The binder covers a patch of strands and neighbouring loops on a bacterial MmcQ/YjbR family DNA-binding protein. The strands offer mostly nonpolar side chains, while the loops present a tyrosine, histidines and positively charged residues.

Target sequence: MRRDFSKTEALMTSLRALCANLPGSEEYVMVHHPAFRVGKKPFAIAGLADTREEPTLTINLGPMMQGELLDDPRFVRSPYIGRHGWVTVQAKALKKVELQRLVLDSWRRVASKKHLKERDGDGIEER

The starting design is a 63-residue helical minibinder: MRVEDLTQEQLEEFFRAIPEAIDAGDTERLEALYAQLDELVAQDPDVMTDYVEFAVRYPYEHA

In silico complex, binder last:
């Protein structure tokens, strides 16, 4: 049966606000999931947990950071794509600053040098 | 194998083998499939994005 993704609306409101400051970000629908991408590359996928349909965030942190984060029981390897650095966490388990940090880190992995410069030009630039 | 020599159907057949091996617990086959995926991604990084979209779709096709 089809899940009710309207339950992701609060998460998506937060993601839209965050991604407004991430150059090249575009909201779209990946299959049934609201998601964000830069060019063709996804970096944040909204979903629903299997139980109680709690909103989830799926992001790509790369294998190294994923390995460190998986010691935290809030995070699990994402189904079928976890080998490639994706993790999934329930949105309600994240503080606002944690959500911001995770989304930024995922975006940085897919952002082009041009997009990185556009963001750093709005703030402190690291060479 | 070269990514340019694969049809869309052949690529999707390859992608499908990965979730199937995961679901079956076939670790040896899975390791071989990941090595092949890594080779395709090295040739064309867009293959990884295609795999991610395929993998997200996979549970809906097998629900």
């Amino acid at each position: 049966m089809r899940r009710d993704f309207s339950k992701t609306e609060a998460l998506m409101t937060s993601l839209r606000a965050l991604c407004a400051n991430l150059p090249g970000s575009e909201e779209y629908v990946m299959v049934h999931h609201p998601a964000f991408r830069v060019g063709k590359k996804p970096f944040a996928i909204a979903g629903l947990a299997d139980t109680r349909e709690e909103p989830t965030l799926t992001i790509n942190l790369g294998p190294m950071m994923q390995g460190e984060l998986l010691d935290d029981p809030r995070f699990v390897r994402s189904p079928y794509i976890g080998r490639h650095g994706w993790v999934t966490v329930q949105a309600k388990a994240l503080k606002k600053v944690e959500l911001q940090r995770l989304v930024l880190d995922s975006w940085r992995r897919v952002a082009s040098k041009k997009h990185l410069k556009e963001r750093d030009g709005d703030g402190i630039e690291e060479r | 194998m070269r990514v340019e020599d694969l049809t869309q159907e052949q690529l999707e057949e390859f992608f499908r083998a990965i979730p199937e091996a995961i679901d079956a617990g076939d670790t040896e086959r899975l390791e071989a499939l990941y090595a092949q995926l890594d080779e395709l991604v090295a040739q064309d990084p867009d293959v990884m994005t295609d795999y991610v979209e395929f993998a997200v779709r996979y549970p809906y096709e097998h629900a």

Its first helix leans on target Y80, its second meets target R83 and H84, and its third runs across target I81 and W86 toward the stretch from M30 to H33. Every structure and outcome here is a prediction, with no laboratory measurement behind it. Each mutant is built on the current lead and compared with it.

## Positions 37, 53 and 60

The first mutant changes L to I at position 37, E to D at 53 and Y to Q at 60. Binder L37 grazes target H84 and E53 grazes M30 and V31, while binder Y60 lies against V31, H32 and H33, hydrogen bonding to the last. Computed binding drops sharply. The complex cannot be placed reliably, so there are no new contacts to interpret.

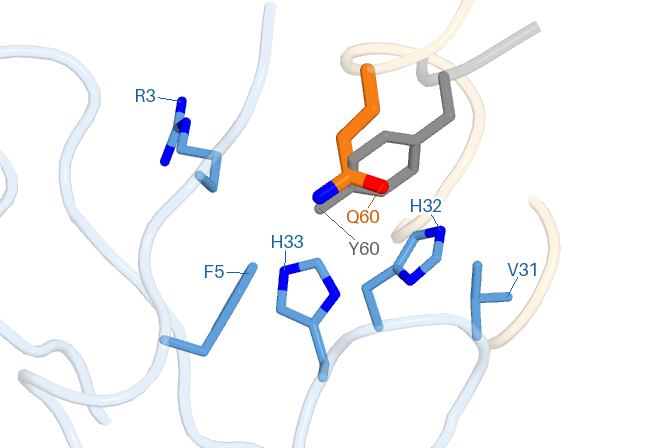
Y to Q at position 60 near target V31, H32 and H33, with the old side chain gray, the new one orange and target residues blue. Only one of the repeated predictions is pictured each time, with dashes for its possible hydrogen bonds; the text goes by what most predictions agree on, which may be fewer bonds.

## Positions 53 and 60

Y to Q at position 60 returns, now with E to S at 53, removing the same ring and lightly touching glutamate. The modelled interface deteriorates. Binder S53 and V52 settle against target M30, but Q60 only brushes target R3. Losing the tyrosine's contacts with nothing in exchange is the likely cost.

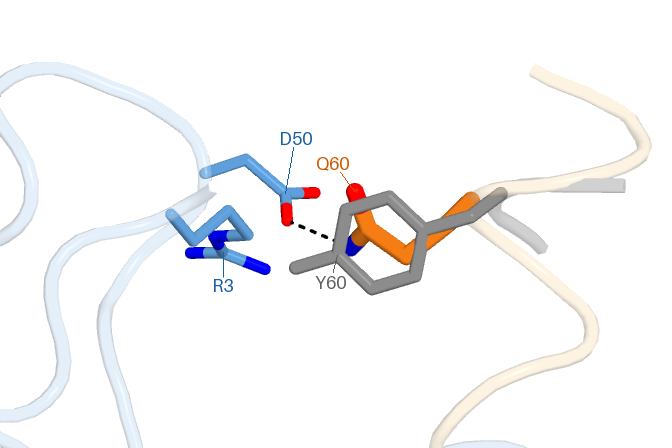
Y to Q at position 60 with target R3 and D50, the old binder laid onto the new pose.

## Positions 19 and 56

Next come P to M at position 19, which rests on target Y80, and V to Y at 56, which touches target M30, V31 and H33. The pair is predicted to strengthen binding, and this becomes the current lead.

Binder M19 stays on Y80, and Y56 adds target I45 to the valine's partners. Binder V52 gains target M30, although Y60 loses its hydrogen bond to H33. The larger ring probably covers the nonpolar strand surface better, and methionine may suit a helix better than proline; either could account for the gain.

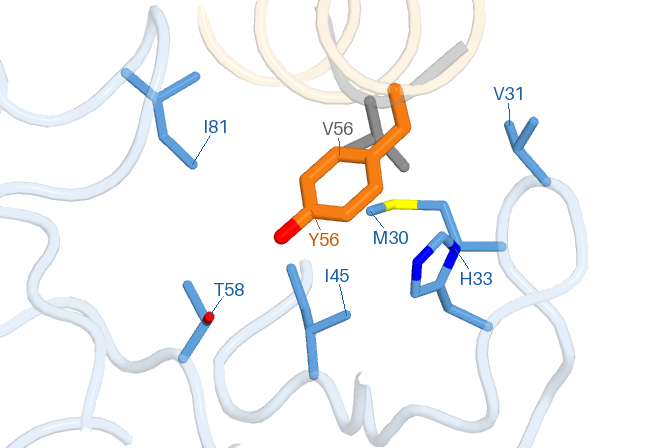
V to Y at position 56 among target M30, V31, H33 and I45.

## Positions 23 and 51

This mutant has D to R at position 23 and Y to R at 51. Binder D23 hydrogen bonds to target Y80 and lies against it; binder Y51 bonds to the Y80 backbone and rests on I81. These mutations are expected to hurt badly, and no dependable binding mode emerges. Plausibly, they disrupt the hold on Y80 while bringing positive charge toward a loop that already carries R83.

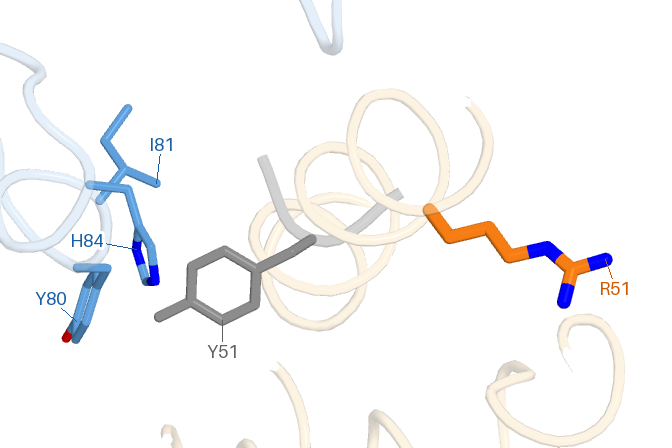
Y to R at position 51 by target Y80, I81 and H84, the mutant laid onto the earlier design's pose.

## Positions 34 and 60

Here we have Y to N at position 34, whose ring contacts target R83 and H84, and Y to E at 60, whose ring contacts target V31 and H32. Computed binding goes up, and both mutations enter the current lead.

Binder N34 keeps only R83, while E60 hydrogen bonds to target H32. A carboxylate is a good partner for histidine, and may do here what glutamine did not, though the change at 34 could also contribute.

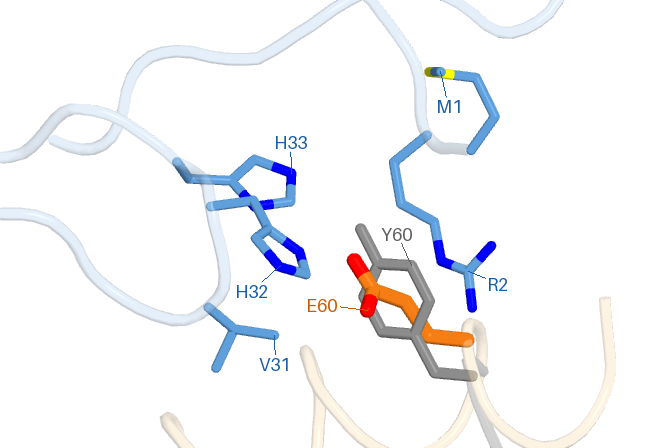
Y to E at position 60 near target R2, V31, H32 and H33.

## Positions 56, 57 and 58

Three neighbours change: Y to Q at position 56, R to H at 57 and Y to W at 58. They contact, respectively, the target's M30, V31, H33 and I45 patch, its V31, and its Y80. The modelled interface deteriorates severely. Binder H57 and W58 keep their partners and T49 gains target P42, but Q56 lets go of V31 and H33. Reduced coverage of the strands is a reasonable suspect.

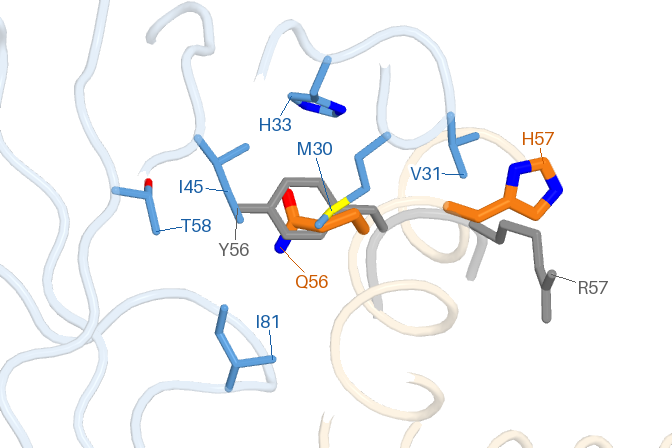
Y to Q at position 56 and R to H at 57, with target M30, V31, H33 and I45.

## Positions 38 and 52

D to Y at position 38 replaces the salt bridge partner of target R83, and V to F at 52 enlarges a residue nestled against target M30, I81 and W86. Binding is predicted to weaken greatly, with the binder's placement left uncertain. Tyrosine cannot supply the charge, and phenylalanine may be too big for the valine's space.

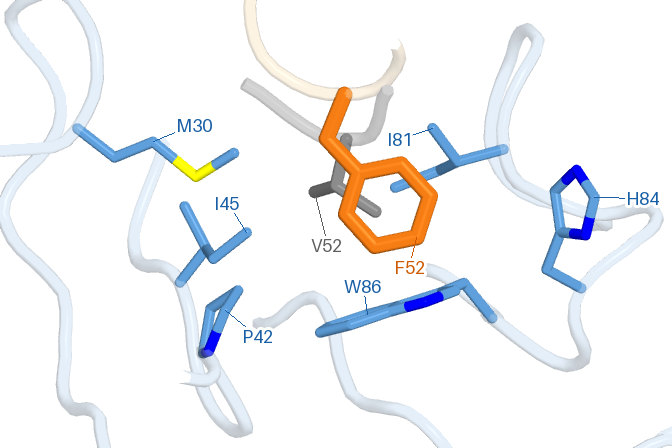
V to F at position 52 among target M30, I81, H84 and W86.

## Positions 34 and 40

The mutations are N to E at position 34, which touches target R83, and L to Y at 40, which has no lasting target contact. Computed binding goes down. Yet binder E34 adds a salt bridge to R83 and a hydrogen bond to target H84, while Y40 stays out of the interface. The contacts do not explain this loss.

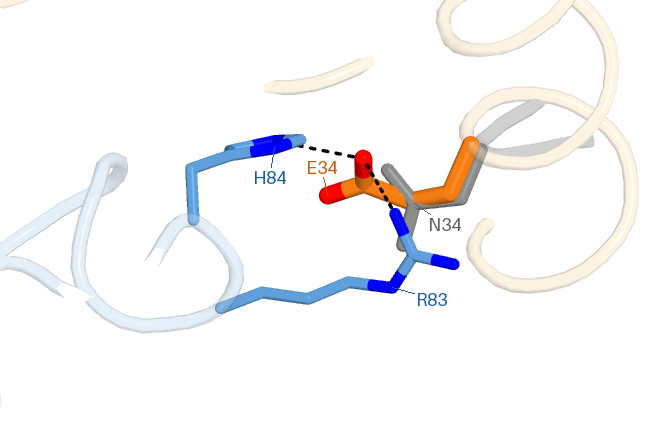
N to E at position 34 beside target R83 and H84.

## Positions 19 and 59

M to L at position 19 and P to A at 59 alter two residues resting on target Y80. Predicted binding is essentially unchanged, and the current lead stays. Both replacements still touch the ring, suggesting some tolerance for other nonpolar side chains here.

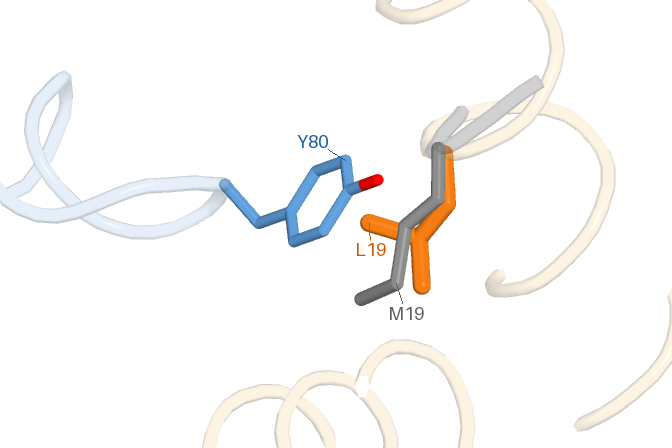
M to L at position 19 against target Y80.

## Positions 19 and 34

M to P at position 19, on target Y80, is paired with N to E at 34, on target R83. The combination is expected to hurt. Binder P19 keeps Y80, and E34 touches R83 and hydrogen bonds to target H84, but binder D38 loses its salt bridge to R83. Both mutants with E34 fall behind, perhaps because two nearby carboxylates repel each other, though neither tests it alone.

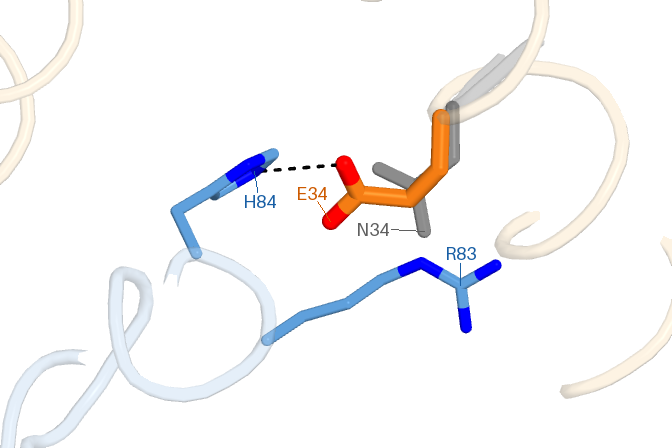
N to E at position 34 with target R83 and H84.

## Positions 38 and 51

Now D to L at position 38 replaces the residue paired with target R83, and Y to W at 51 replaces the one bonded to the target's Y80 backbone and lying on I81 and H84. Computed binding falls steeply.

Binder L38 merely skims H84. Binder W51 contacts Y80, I81 and H84, but its hydrogen bond goes to H84 instead. Binder Y58 leaves Y80, while N34 bonds to H84 and T49 reaches target P42. The added contacts apparently cannot replace the salt bridge and backbone bond.

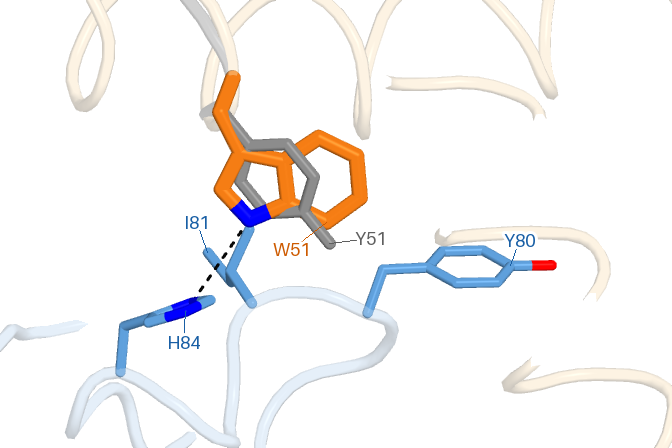
Y to W at position 51 by target Y80, I81 and H84.

## Positions 19 and 58

Two side chains lying on target Y80 change: M to S at position 19 and Y to Q at 58. The modelled interface deteriorates markedly. Binder S19 still touches the ring and Y51 gains contact with it, but Q58 hardly reaches it, and E60 loses its bond to target H32. Smaller, polar residues probably enclose Y80 poorly.

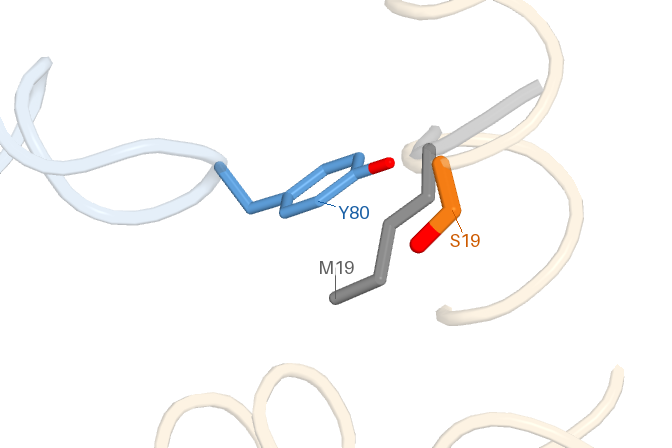
M to S at position 19 next to target Y80.

## Positions 23 and 58

D to E at position 23 lengthens the hydrogen bond partner of target Y80, and Y to W at 58 enlarges a ring resting on it. This is predicted to weaken binding. Both new residues retain the old interactions, so the contacts offer no explanation; the fit around Y80 may be sensitive to size.

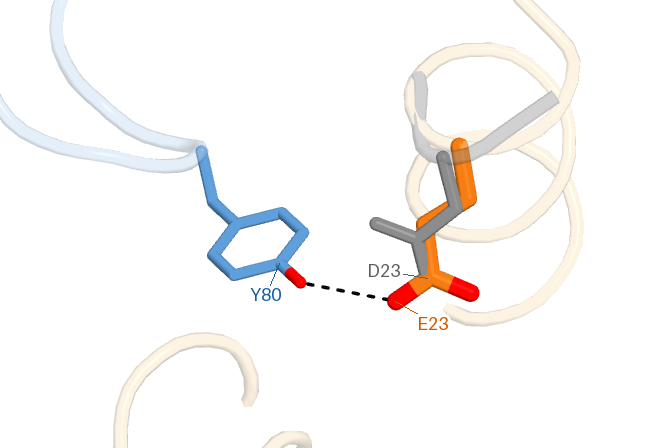
D to E at position 23 facing target Y80.

## Positions 22 and 48

This mutant carries I to Y at position 22, which lies on target Y80, and M to G at 48, which lies on target H84. Computed binding declines. Binder Y22 holds Y80 and adds target P79, and binder Y51 and A55 also meet Y80. However, G48 gives up H84, and binder E60 no longer bonds to target H32. Glycine may cost both packing and helix stability.

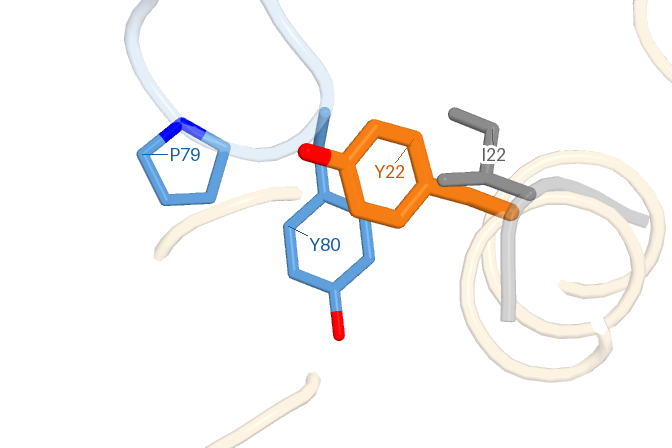
I to Y at position 22 near target P79 and Y80.

## Positions 50 and 56

D to A at position 50 changes a residue without a persistent target contact, while Y to I at 56 replaces the ring spanning target M30, V31, H33 and I45. The modelled interface worsens. Binder A50 remains uninvolved, I56 loses V31, and binder E60 trades its H32 hydrogen bond for contact with H33. Being nonpolar may not suffice at 56, where the ring's breadth seems useful.

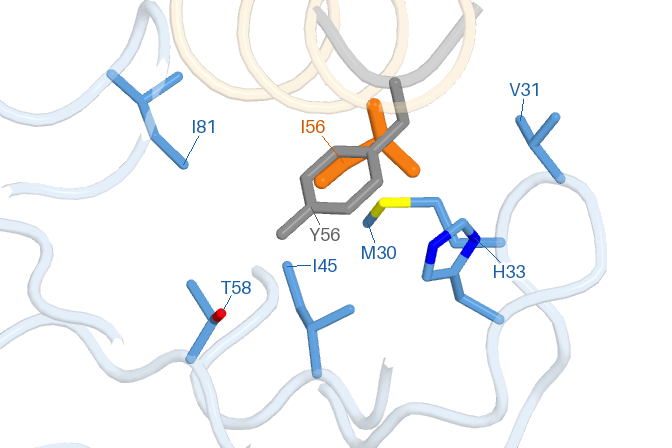
Y to I at position 56 among target M30, V31, H33 and I45.

## Positions 53 and 60 again

E to A at position 53 trims a residue now resting on target M30, and E to F at 60 replaces the hydrogen bond partner of target H32. The expected harm to binding is large. Binder A53 only skims M30 and V31, and F60 finds no stable partner. Both positions lose their grip, which likely loosens this end of the helix.

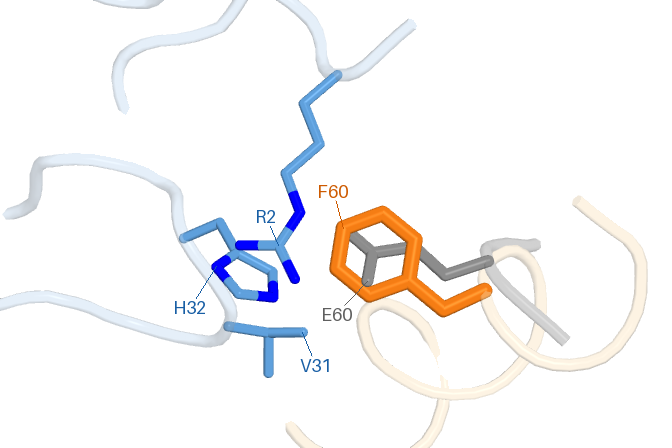
E to F at position 60 near target R2, V31 and H32.

## Positions 23, 53 and 55

The mutations are D to N at position 23, E to D at 53 and A to K at 55. Binder D23 bonds to target Y80, E53 lies on M30, and A55 brushes Y80 and I81. Computed binding plunges, and the model cannot settle on an arrangement. Lysine may crowd the target loop, but D53 also appeared in the first mutant, which fared similarly, so the cause stays open.

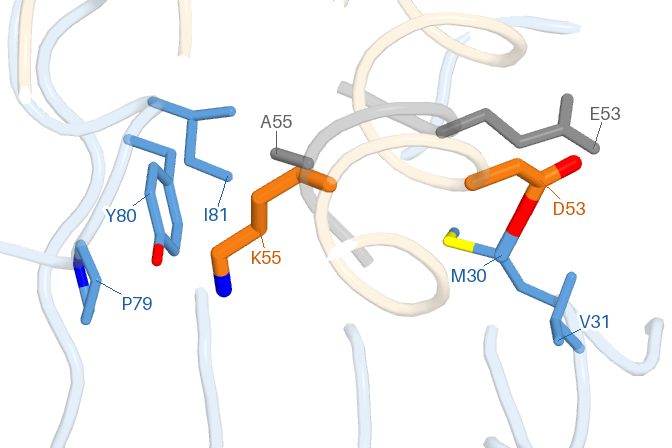
A to K at position 55 and E to D at 53, with target M30, V31, Y80 and I81.

## Positions 19, 45 and 60

This mutant combines M to P at position 19, P to E at 45 and E to Y at 60. Binder M19 lies on target Y80, P45 has no regular partner, and E60 bonds to target H32. Binding is predicted to weaken. Binder P19 keeps Y80, E45 forms a salt bridge with target K41, and Y60 lies against target V31, H32 and H33 without the hydrogen bond. The new bridge seemingly cannot offset reverting 19 and 60.

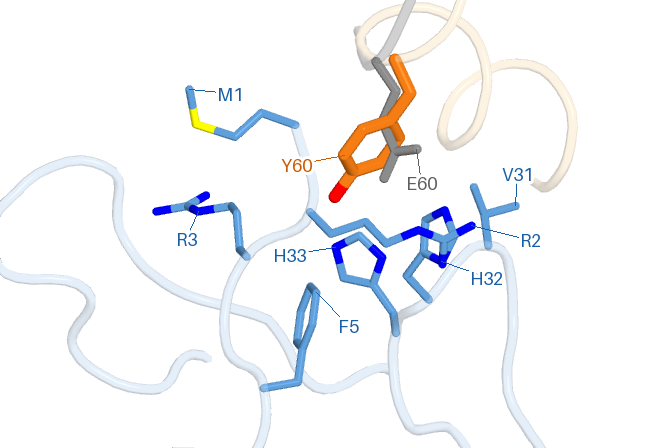
E to Y at position 60 near target R3, V31, H32 and H33.

## Positions 14, 50 and 59

F to L at position 14 and D to Q at 50 affect residues with no sustained target contact; P to A at 59 affects one resting on target Y80. The modelled interface improves, making this the current lead.

Binder L14 and Q50 remain out of contact and A59 only grazes Y80, so contacts do not account for the gain. A59 came with no net change earlier, alongside L19, which hints at an indirect effect from 14 or 50, perhaps on the binder's fold.

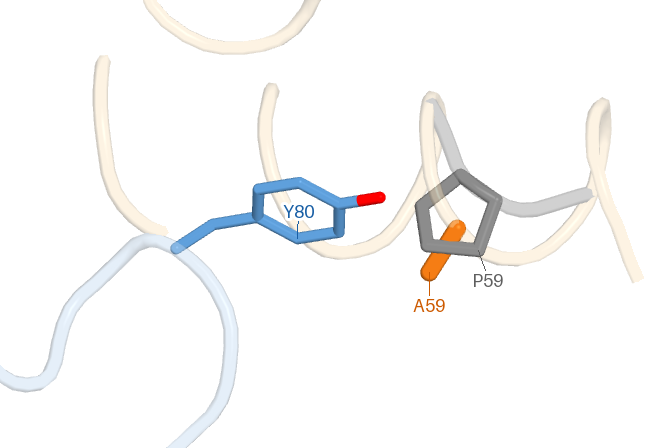
P to A at position 59 beside target Y80.

## What the target wants

The best design overall carries L14, M19, N34, Q50, Y56, A59 and E60. Its computed binding is far better than the start's, and its interface is predicted with confidence.

Final sequence: MRVEDLTQEQLEELFRAIMEAIDAGDTERLEALNAQLDELVAQDPDVMTQYVEFAYRYAEEHA

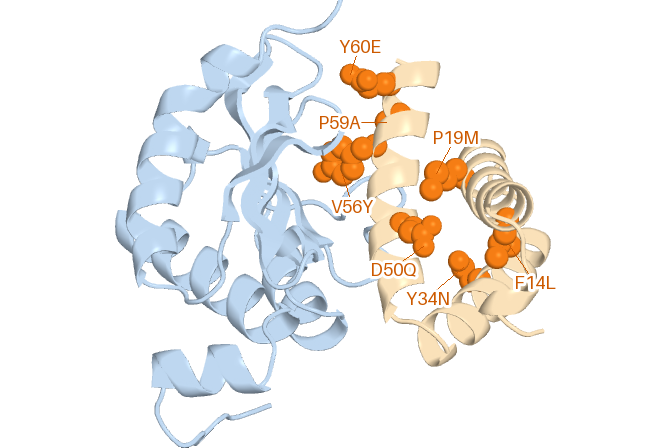
The final complex, with the target pale blue, the binder pale orange and side chains that differ from the start as orange spheres.

Mutations always came in groups, so preferences at single positions are inferences. The predictions favor enclosing target Y80 with binder M19 (or leucine), I22 and Y58, with D23 hydrogen bonding to it and Y51 to its backbone. Over the strands they favor a compact valine at binder position 52, against target M30, I81 and W86, and a broad tyrosine at 56, reaching I45. Binder E53 and R57 flank this patch on target M30 and V31.

At the edges, the predictions favor binder D38 paired with target R83, a neutral N34 beside it, M48 on target H84, and E60 bonded to target H32. They disfavor mutants that remove the charge at 38, add another acid at 34, replace the tyrosines at 51, 56 or 58, or put bulk at 52 or 55. Extra contacts repeatedly fail to raise computed binding when these established interactions are given up.